Designing a minibinder against a Pseudomonas PtrA-domain protein

The target is the co-regulatory protein PtrA N-terminal domain-containing protein from an unclassified Pseudomonas.

Target sequence: MNHFKSVLLAGAMLLSSTVYAEGGGDRTFAHIEELMRMQQASAMMLTDIEKMPKKDQAPMVGEHMKMLGDVMDQLSKATPDTAMSDKDKMVWMQKHQAIVADVLSQMRREHAMMFSLSHNLN

Starting binder sequence: MESYDKIIIKFLKKLWEFLKKVMSGSSIEELEELFEEMKELAKNSPPKPELKELLEEIYRDYFAK

Backbone model:
């Protein structure tokens, strides 16, 4: 009976299932939207971790850090297709900037949680 | 434009390294080196008050005490 396993599985399913949904149509934003879904899954995971008792948060922080690391690695490699129209490049950049802003917000929350854990249990 | 986002991502990756080292109990010298790198990256990033605020919070939490 492990609610934590349900949370992790739901996050993984969200990350993988949406790629196939776009296979028959427009692929212009497919990659950046996949990154956006990964970022959203990490934000949901962090929200769930923040609601746990502090004793349970510590092992989950490491898992969230791994997910953020993966998002940041892919985000740093992401570039708009050079064949995109100027209008589509602008939309792509807006999506990219939104993901970066949210990762920054998550890192700020992660720091606060980790500091709280180091002064833990009082 | 794209280079500005890349610099912010480099800052975030360095912050990620810093937090990992805090979790593993790294020496204060190692943490200070990472913090200085974060400050340089923030200095070269687009002006975002959130980066400065975060650096001030980290300094207060780990180095001022």
């Amino acid at each position: 009976m492990n609610h934590f396993k349900s949370v992790l599985l739901a996050g993984a399913m969200l990350l993988s299932s949406t790629v196939y949904a776009e296979g028959g149509g427009d692929r212009t934003f497919a990659h950046i939207e996949e990154l956006m879904r990964m970022q959203q899954a990490s934000a949901m995971m962090l929200t769930d971790i923040e609601k746990m008792p502090k004793k349970d948060q510590a092992p989950m922080v490491g898992e969230h850090m791994k997910m953020l690391g993966d998002v940041m690695d892919q985000l740093s490699k992401a570039t708009p297709d050079t064949a995109m129209s100027d209008k589509d490049k602008m939309v792509w950049m807006q999506k990219h900037q939104a993901i970066v802003a949210d990762v920054l917000s998550q890192m700020r929350r992660e720091h606060a949680m980790m500091f709280s854990l180091s002064h833990n249990l009082n | 434009m794209e280079s500005y986002d890349k610099i912010i991502i480099k800052f975030l990756k360095k912050l990620w390294e810093f937090l990992k080292k805090v979790m593993s109990g790294s020496s204060i010298e190692e943490l200070e080196e990472l913090f200085e790198e974060m400050k340089e990256l923030a200095k070269n990033s687009p002006p975002k008050p959130e980066l400065k605020e975060l650096l001030e919070e980290i300094y207060r939490d780990y180095f001022a005490k």

All structures and changes in binding described here are computed predictions, not measurements.

1. What do the binder mutations Asp5→Gln, Leu12→Met and Ile58→Asn do? Predicted affinity falls sharply, so the starting design remains the reference, meaning the best design so far. Originally, Asp5 hydrogen-bonds to target His96, Leu12 rests against target Val103 and Leu104, and Ile58 meets target His111. The variant cannot be placed reliably, so contacts cannot tell which mutation is responsible.

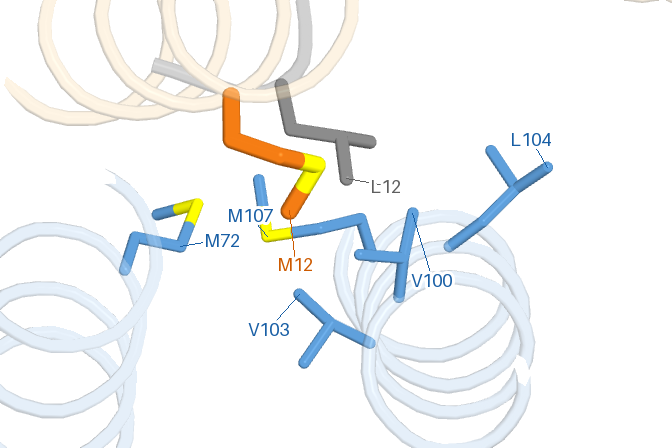
Leu12→Met near target Val103 and Leu104, with the variant laid onto the earlier pose, the old side chain in gray, the new one in orange and target residues in blue. Only one of the repeated predictions is pictured each time, with dashes for its possible hydrogen bonds; a bond that most other predictions lack is treated as absent in the text.

2. How does the binder fare with Leu19→Phe, Ile58→Phe and Asp61→Glu? It ranks far lower, and the mutations are dropped. Phe19 keeps the leucine's contacts with target Met65, His111 and Met114 and adds Met107, while Phe58 still meets His111. Glu61 retains the hydrogen bond to that histidine but no longer lies against it. Larger side chains may crowd this part of the target, despite the added contact.

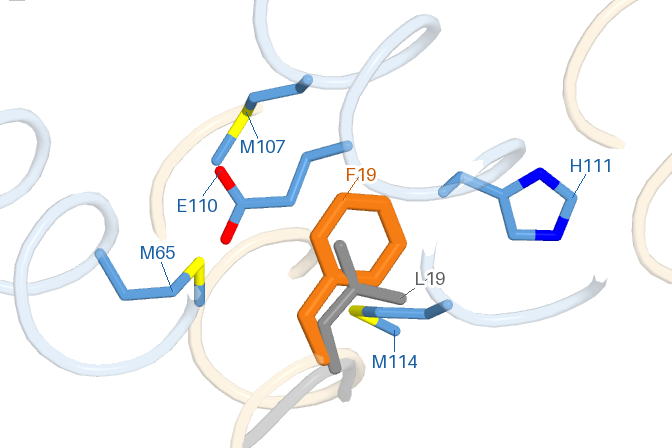
Leu19→Phe with target Met65, Met107, His111 and Met114.

3. What follows from Leu15→Met, Glu57→Asp and Asp61→Leu in the binder? Computed binding goes down steeply, and the reference stands. Met15 touches target Met107 as leucine does, but the shorter Asp57 loses the salt bridge to target Arg108. Leu61 keeps target Phe115 but cannot hydrogen-bond to target His111, which also loses contact with binder Ile58. The weakened hold on this histidine may be part of the cost.

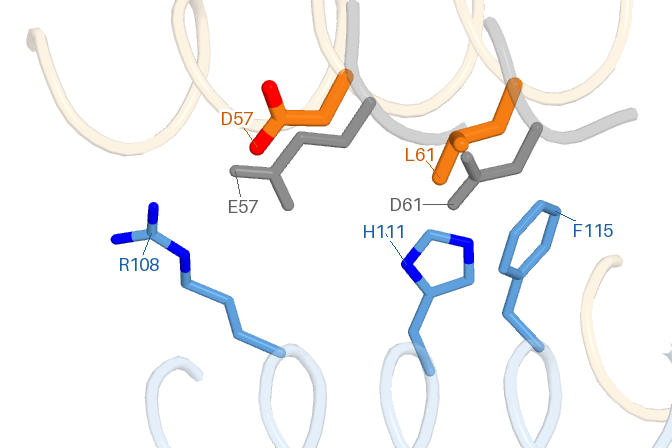
Asp61→Leu and Glu57→Asp with target Arg108, His111 and Phe115.

4. What if the binder carries Leu12→Ala, Ile58→Phe and Tyr62→Lys? The set is expected to hurt greatly and is discarded. No dependable pose emerges, so any explanation is tentative. Alanine would remove most of the side chain that covers target Val103 and Leu104, and lysine would put a charge where an aromatic ring meets target His111 and Phe115.

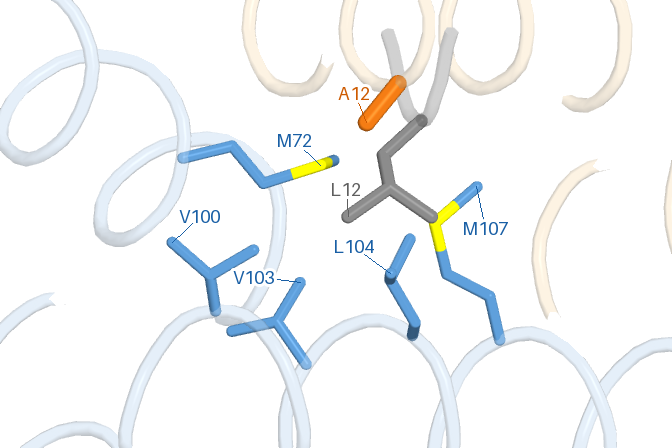
Leu12→Ala with target Val100, Val103 and Leu104.

5. How do Asp5→Val, Glu50→Asp and Tyr62→Pro affect the binder? They are expected to reduce affinity severely and are not kept. In the reference, Asp5 bonds to target His96, Glu50 only grazes target Leu104 and Arg108, and Tyr62 covers target His111 and Phe115. The variant's placement is uncertain, but proline removes the aromatic ring and may also distort the end of the binder's third helix.

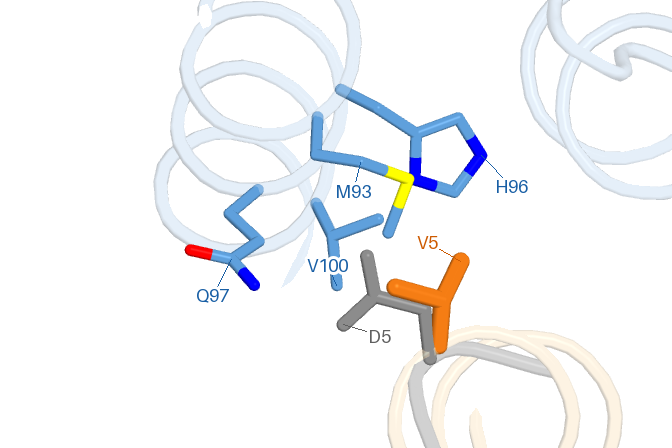
Asp5→Val near target Met93, His96 and Gln97, with the variant laid onto the earlier pose.

6. Where do Asp5→Glu, Ile9→Leu and Leu54→Phe leave the binder? It ranks lower, so the reference is unchanged. Glu5 hydrogen-bonds to target Gln97 as well as His96, and Leu9 keeps the isoleucine's contacts with target Leu75, Ser76 and Val100. Phe54 spreads beyond target Arg108 to Leu104, Met107 and His111, while binder Ile58 loses that histidine. Contacts mostly grow, so they do not readily explain the decline.

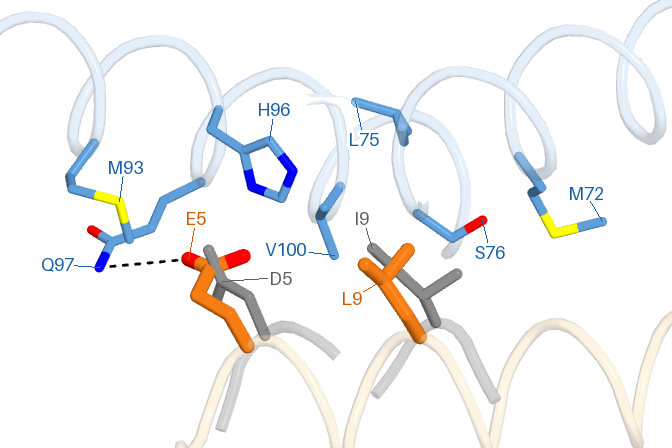
Ile9→Leu and Asp5→Glu with target Leu75, Ser76, His96 and Gln97.

7. What comes of the binder mutations Ile9→Val, Lys13→Thr and Met23→Arg? Predicted affinity rises, and this variant becomes the reference. Val9 keeps target Leu75 and Ser76 but releases Val100, and Thr13 gives up a salt bridge to target Asp73 and a hydrogen bond to Ser76. Arg23 trades target Val61 and Met114 for Gly62 and Met65. Binder Leu12 gains target Met72 and Val100, although other contacts lapse, including binder Asp5's bond to target His96. Smaller side chains may let the first helix settle better, but no single mutation can be credited.

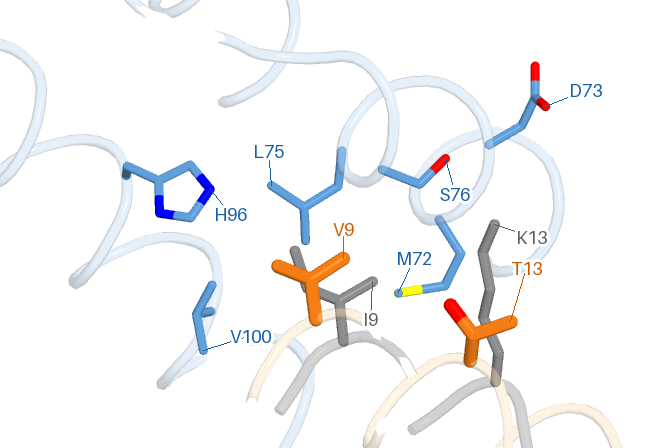
Ile9→Val and Lys13→Thr with target Met72, Asp73, Leu75 and Ser76.

8. How does the binder respond to Leu15→Met, Glu53→Ser and Leu54→Glu? Computed binding goes far down, and the set is rejected. The binder adopts a different pose, with Met15 on target Val100 instead of Met107 and Ser53 making no lasting contact. Glu54 forms a salt bridge with target Arg108, where leucine simply rests against it, and also meets target Leu104 and Ser105. A charge beside that nonpolar leucine may cost more than the bridge returns.

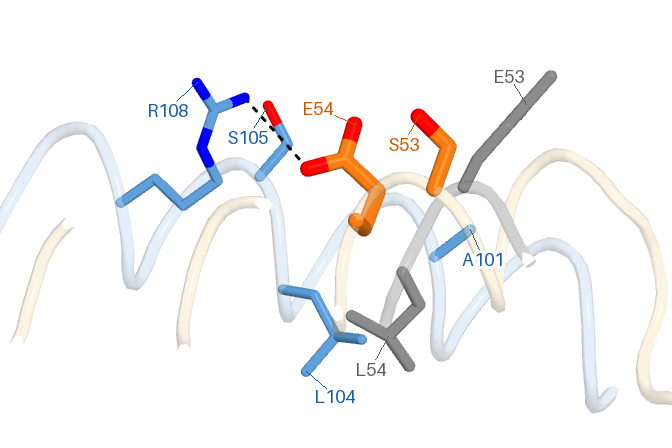
Leu54→Glu and Glu53→Ser near target Leu104, Ser105 and Arg108, with the old binder laid onto the new pose.

9. What happens with Lys20→Trp, Leu54→Trp and Asp61→Gln in the binder? Together they are expected to hurt, and the reference stays. Trp20 adds target Lys66 to Met65, and Trp54 reaches beyond target Arg108 to Leu104, Met107 and His111. Gln61 still bonds to His111 but stops resting on it. Binder Leu12, Leu19 and Val22 lose target Val100, Met107 and Met114, respectively, suggesting that the bulky rings unseat the first helix.

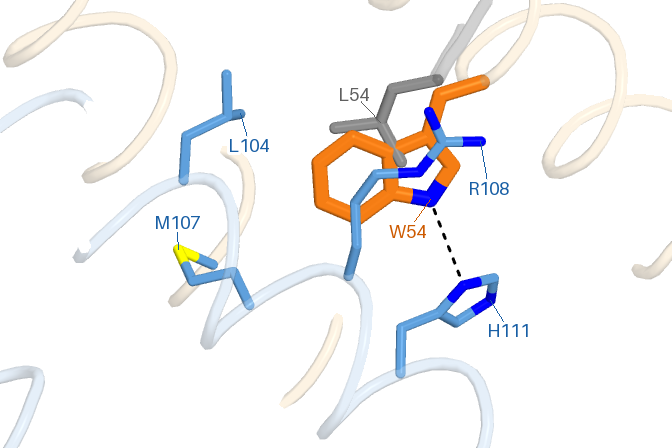
Leu54→Trp with target Leu104, Met107, Arg108 and His111.

10. What is the effect of Leu19→Gln, Lys20→Arg and Glu50→Ser on the binder? Predicted affinity falls a long way, so none is carried forward. Leu19 sits among target Met107, His111 and Met114, whereas Gln19 keeps Met114 and hydrogen-bonds to the backbone of Met107. Arg20 loosens from target Met65, and Ser50 remains peripheral. A polar amide is probably a poor substitute for leucine in this methionine-rich patch.

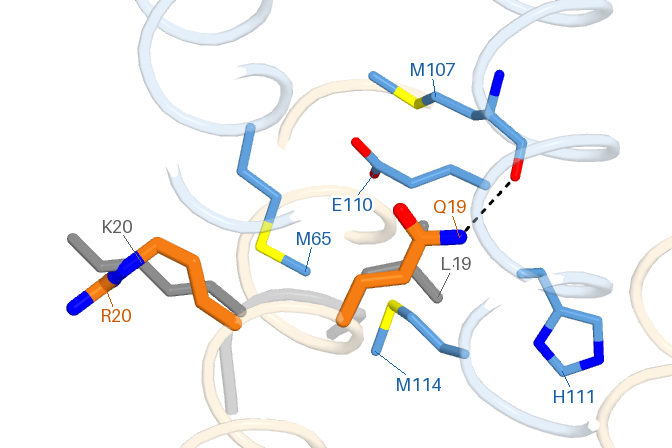
Leu19→Gln and Lys20→Arg with target Met65, Met107, His111 and Met114.

11. What do Asp5→Ala, Lys20→Thr and Ile58→Leu bring to the binder? Computed binding is about level, and the reference is retained. The shorter Ala5 and Thr20 only brush target Met93 and Met65, respectively, while Leu58 reaches target His111, which the reference's isoleucine misses. Small gains and losses may cancel, or each may matter little.

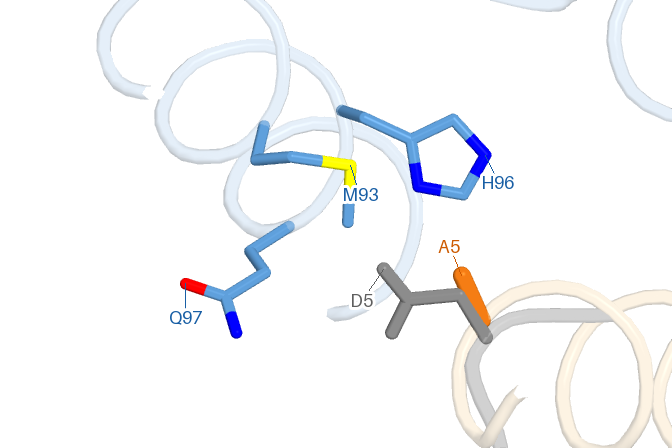
Asp5→Ala with target Met93, His96 and Gln97.

12. How does a binder with Glu2→Thr, Leu54→Phe and Ile58→Leu compare? It ranks higher and takes over as the reference. Position 2 makes no stable contact before or after. Phe54 extends from target Arg108 across Leu104, Met107 and His111, and Leu58 gains the histidine too. Binder Met1 also picks up target Trp92 and His96. Phe54 appears without an overall gain in round 6, as does Leu58 in round 11, so they may work as a pair around His111, though the accompanying mutations differ.

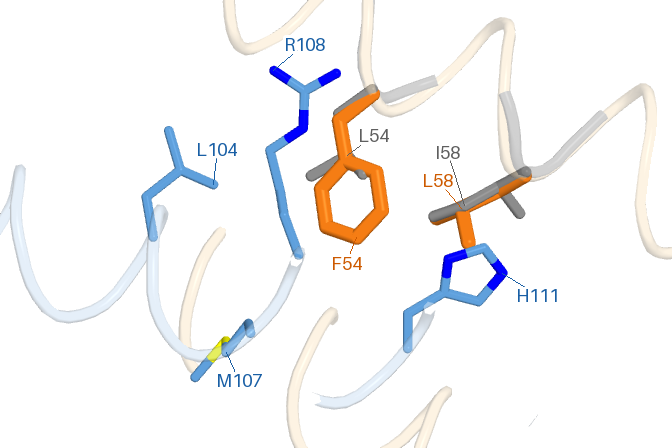
Leu54→Phe and Ile58→Leu with target Leu104, Met107, Arg108 and His111.

13. What if the binder takes Asp5→Ala, Lys20→Val and Glu57→Lys? Predicted affinity hardly moves, and the reference holds. Ala5 and Val20 draw back from target Met93 and Met65. Lys57 still lies against target His111 but loses the hydrogen bond to it, and the salt bridges from binder positions 53 and 57 to target Arg108 disappear. Those bridges seem to add little here, perhaps because water competes for the charges.

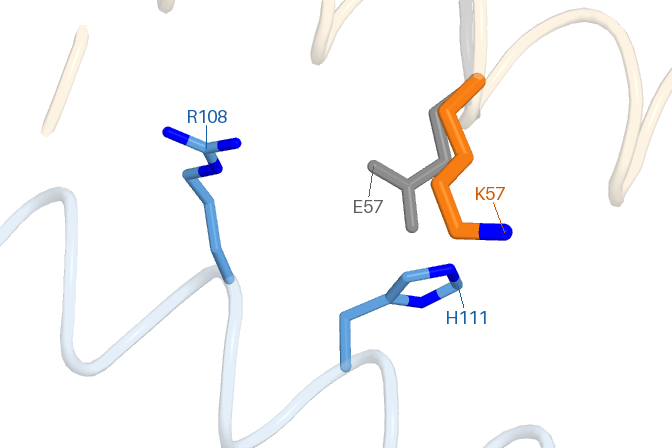
Glu57→Lys with target Arg108 and His111.

14. How do the binder mutations Ile8→Met, Ser27→Pro and Phe63→Ile play out? The variant ranks about the same and is not adopted. Met8 covers target Val100 just as isoleucine does, suggesting that either nonpolar side chain serves. Positions 27 and 63 have no persistent target contact in either design, and scattered gains and losses elsewhere appear to balance.

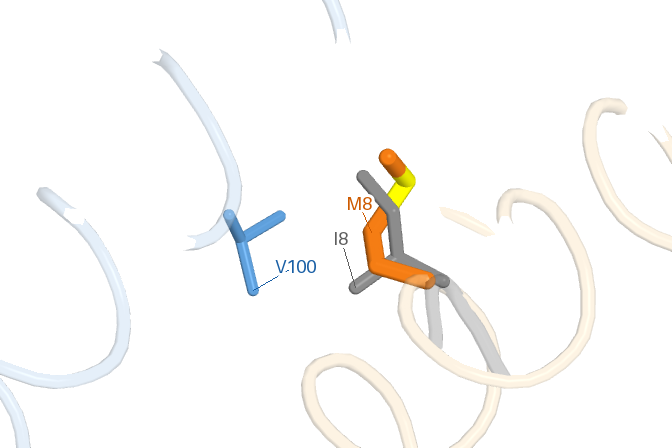
Ile8→Met with target Val100.

15. What results from Val9→Ile, Val22→Ile and Leu58→Ile in the binder? The combination is expected to reduce affinity and is set aside. Ile9 adds target His96 to Leu75 and Ser76, and Ile22 keeps target Met114, but Ile58 loses target His111. Isoleucine branches closer to the backbone than leucine and may fit less well at position 58, although extra bulk at 9 or 22 could also contribute.

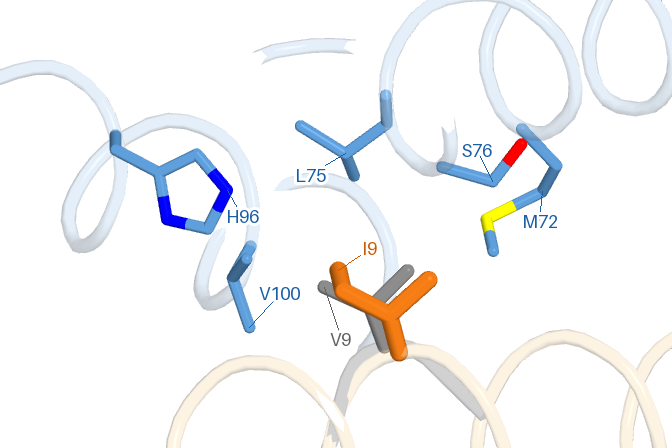
Val9→Ile with target Leu75, Ser76 and His96.

16. Where does the binder stand with Glu53→Trp, Glu57→Gln and Leu58→Ser? Computed binding goes down markedly, leaving the reference in place. Trp53 leans on target Arg108 without a salt bridge, Gln57 loses its bridge too, and Gln57 and Ser58 only skim target His111. Binder Tyr62 also parts from target Phe115. Since round 13 tolerates losing the bridges, poorer packing around His111 and Phe115 is the likelier cause.

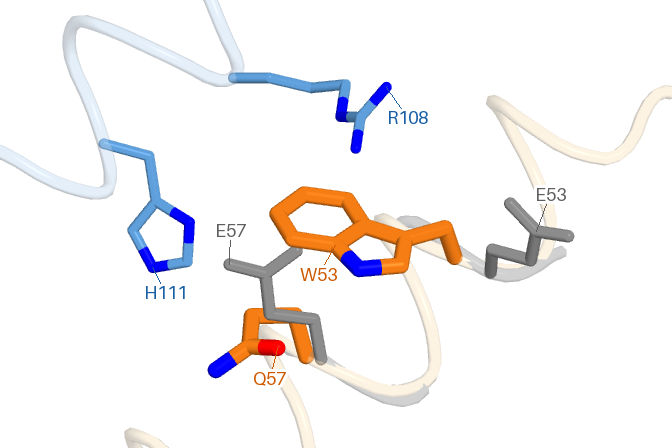
Glu57→Gln and Glu53→Trp with target Arg108 and His111.

17. What do Asp5→Ala, Glu53→Ala and Lys65→Ser do to the binder? Predicted affinity is essentially unchanged, and the reference is kept. Ala5 retreats from target Met93, Ala53 gives up the salt bridge to target Arg108, and binder position 65 stays out of the interface. This again suggests that the acids at 5 and 53 are dispensable.

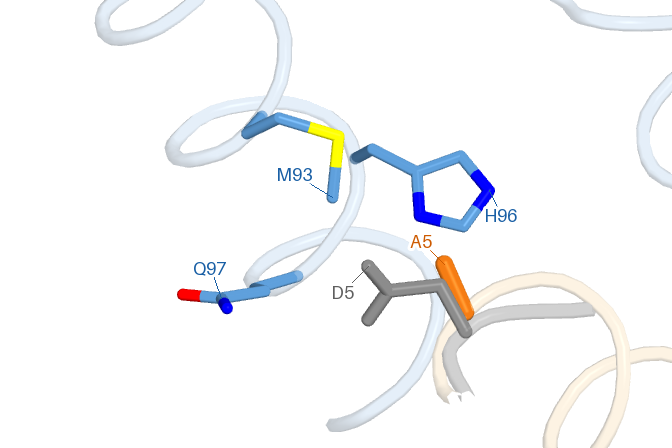
Asp5→Ala with target Met93, His96 and Gln97.

The best design overall comes from round 12 and ranks higher than the start, with a confidently predicted interface. It carries Ile9→Val, Lys13→Thr and Met23→Arg from round 7, plus Glu2→Thr, Leu54→Phe and Ile58→Leu.

Final binder sequence: MTSYDKIIVKFLTKLWEFLKKVRSGSSIEELEELFEEMKELAKNSPPKPELKEFLEELYRDYFAK

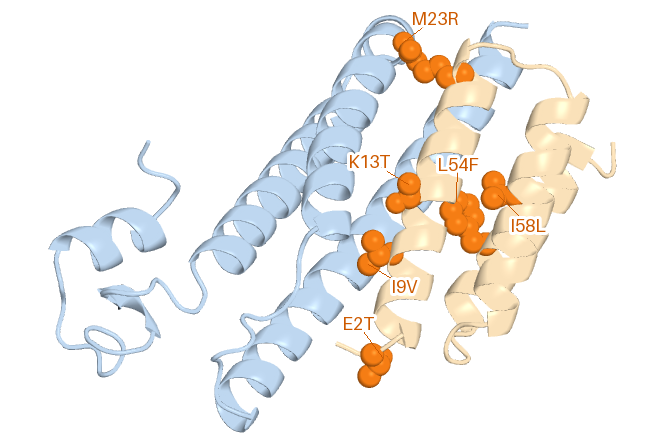
The final complex, with the target in pale blue, the binder in pale orange and side chains that differ from the start as orange spheres.

What does this target want from a binder? The predictions favor a fitted, largely nonpolar face built from the first and third helices, though every round mixes mutations, so individual preferences are inferences. On the first helix, binder Leu12, Leu15 and Leu19 cover the target's surface around Met107, flanked by a nonpolar residue at 8 and a compact valine at 9. Binder Trp16, never varied, lies against target Leu68, Gly69 and Met107 and hydrogen-bonds to the backbone of target Met65.

On the third helix, they favor binder Phe54 with Leu58 against the target's stretch from Leu104 to His111, followed by the short, hydrogen-bonding Asp61 and aromatic Tyr62 on target His111 and Phe115. Binder positions 5, 20, 53 and 57 each tolerate losing their original charge. The changes to avoid are those found in lower-ranking designs: polar side chains at 19 or 58, glutamate or tryptophan at 54, phenylalanine at 19 or 58, and the tested replacements of Leu12, Leu15, Asp61 and Tyr62. Close nonpolar fit appears to count for more in predicted affinity than added salt bridges or sheer bulk.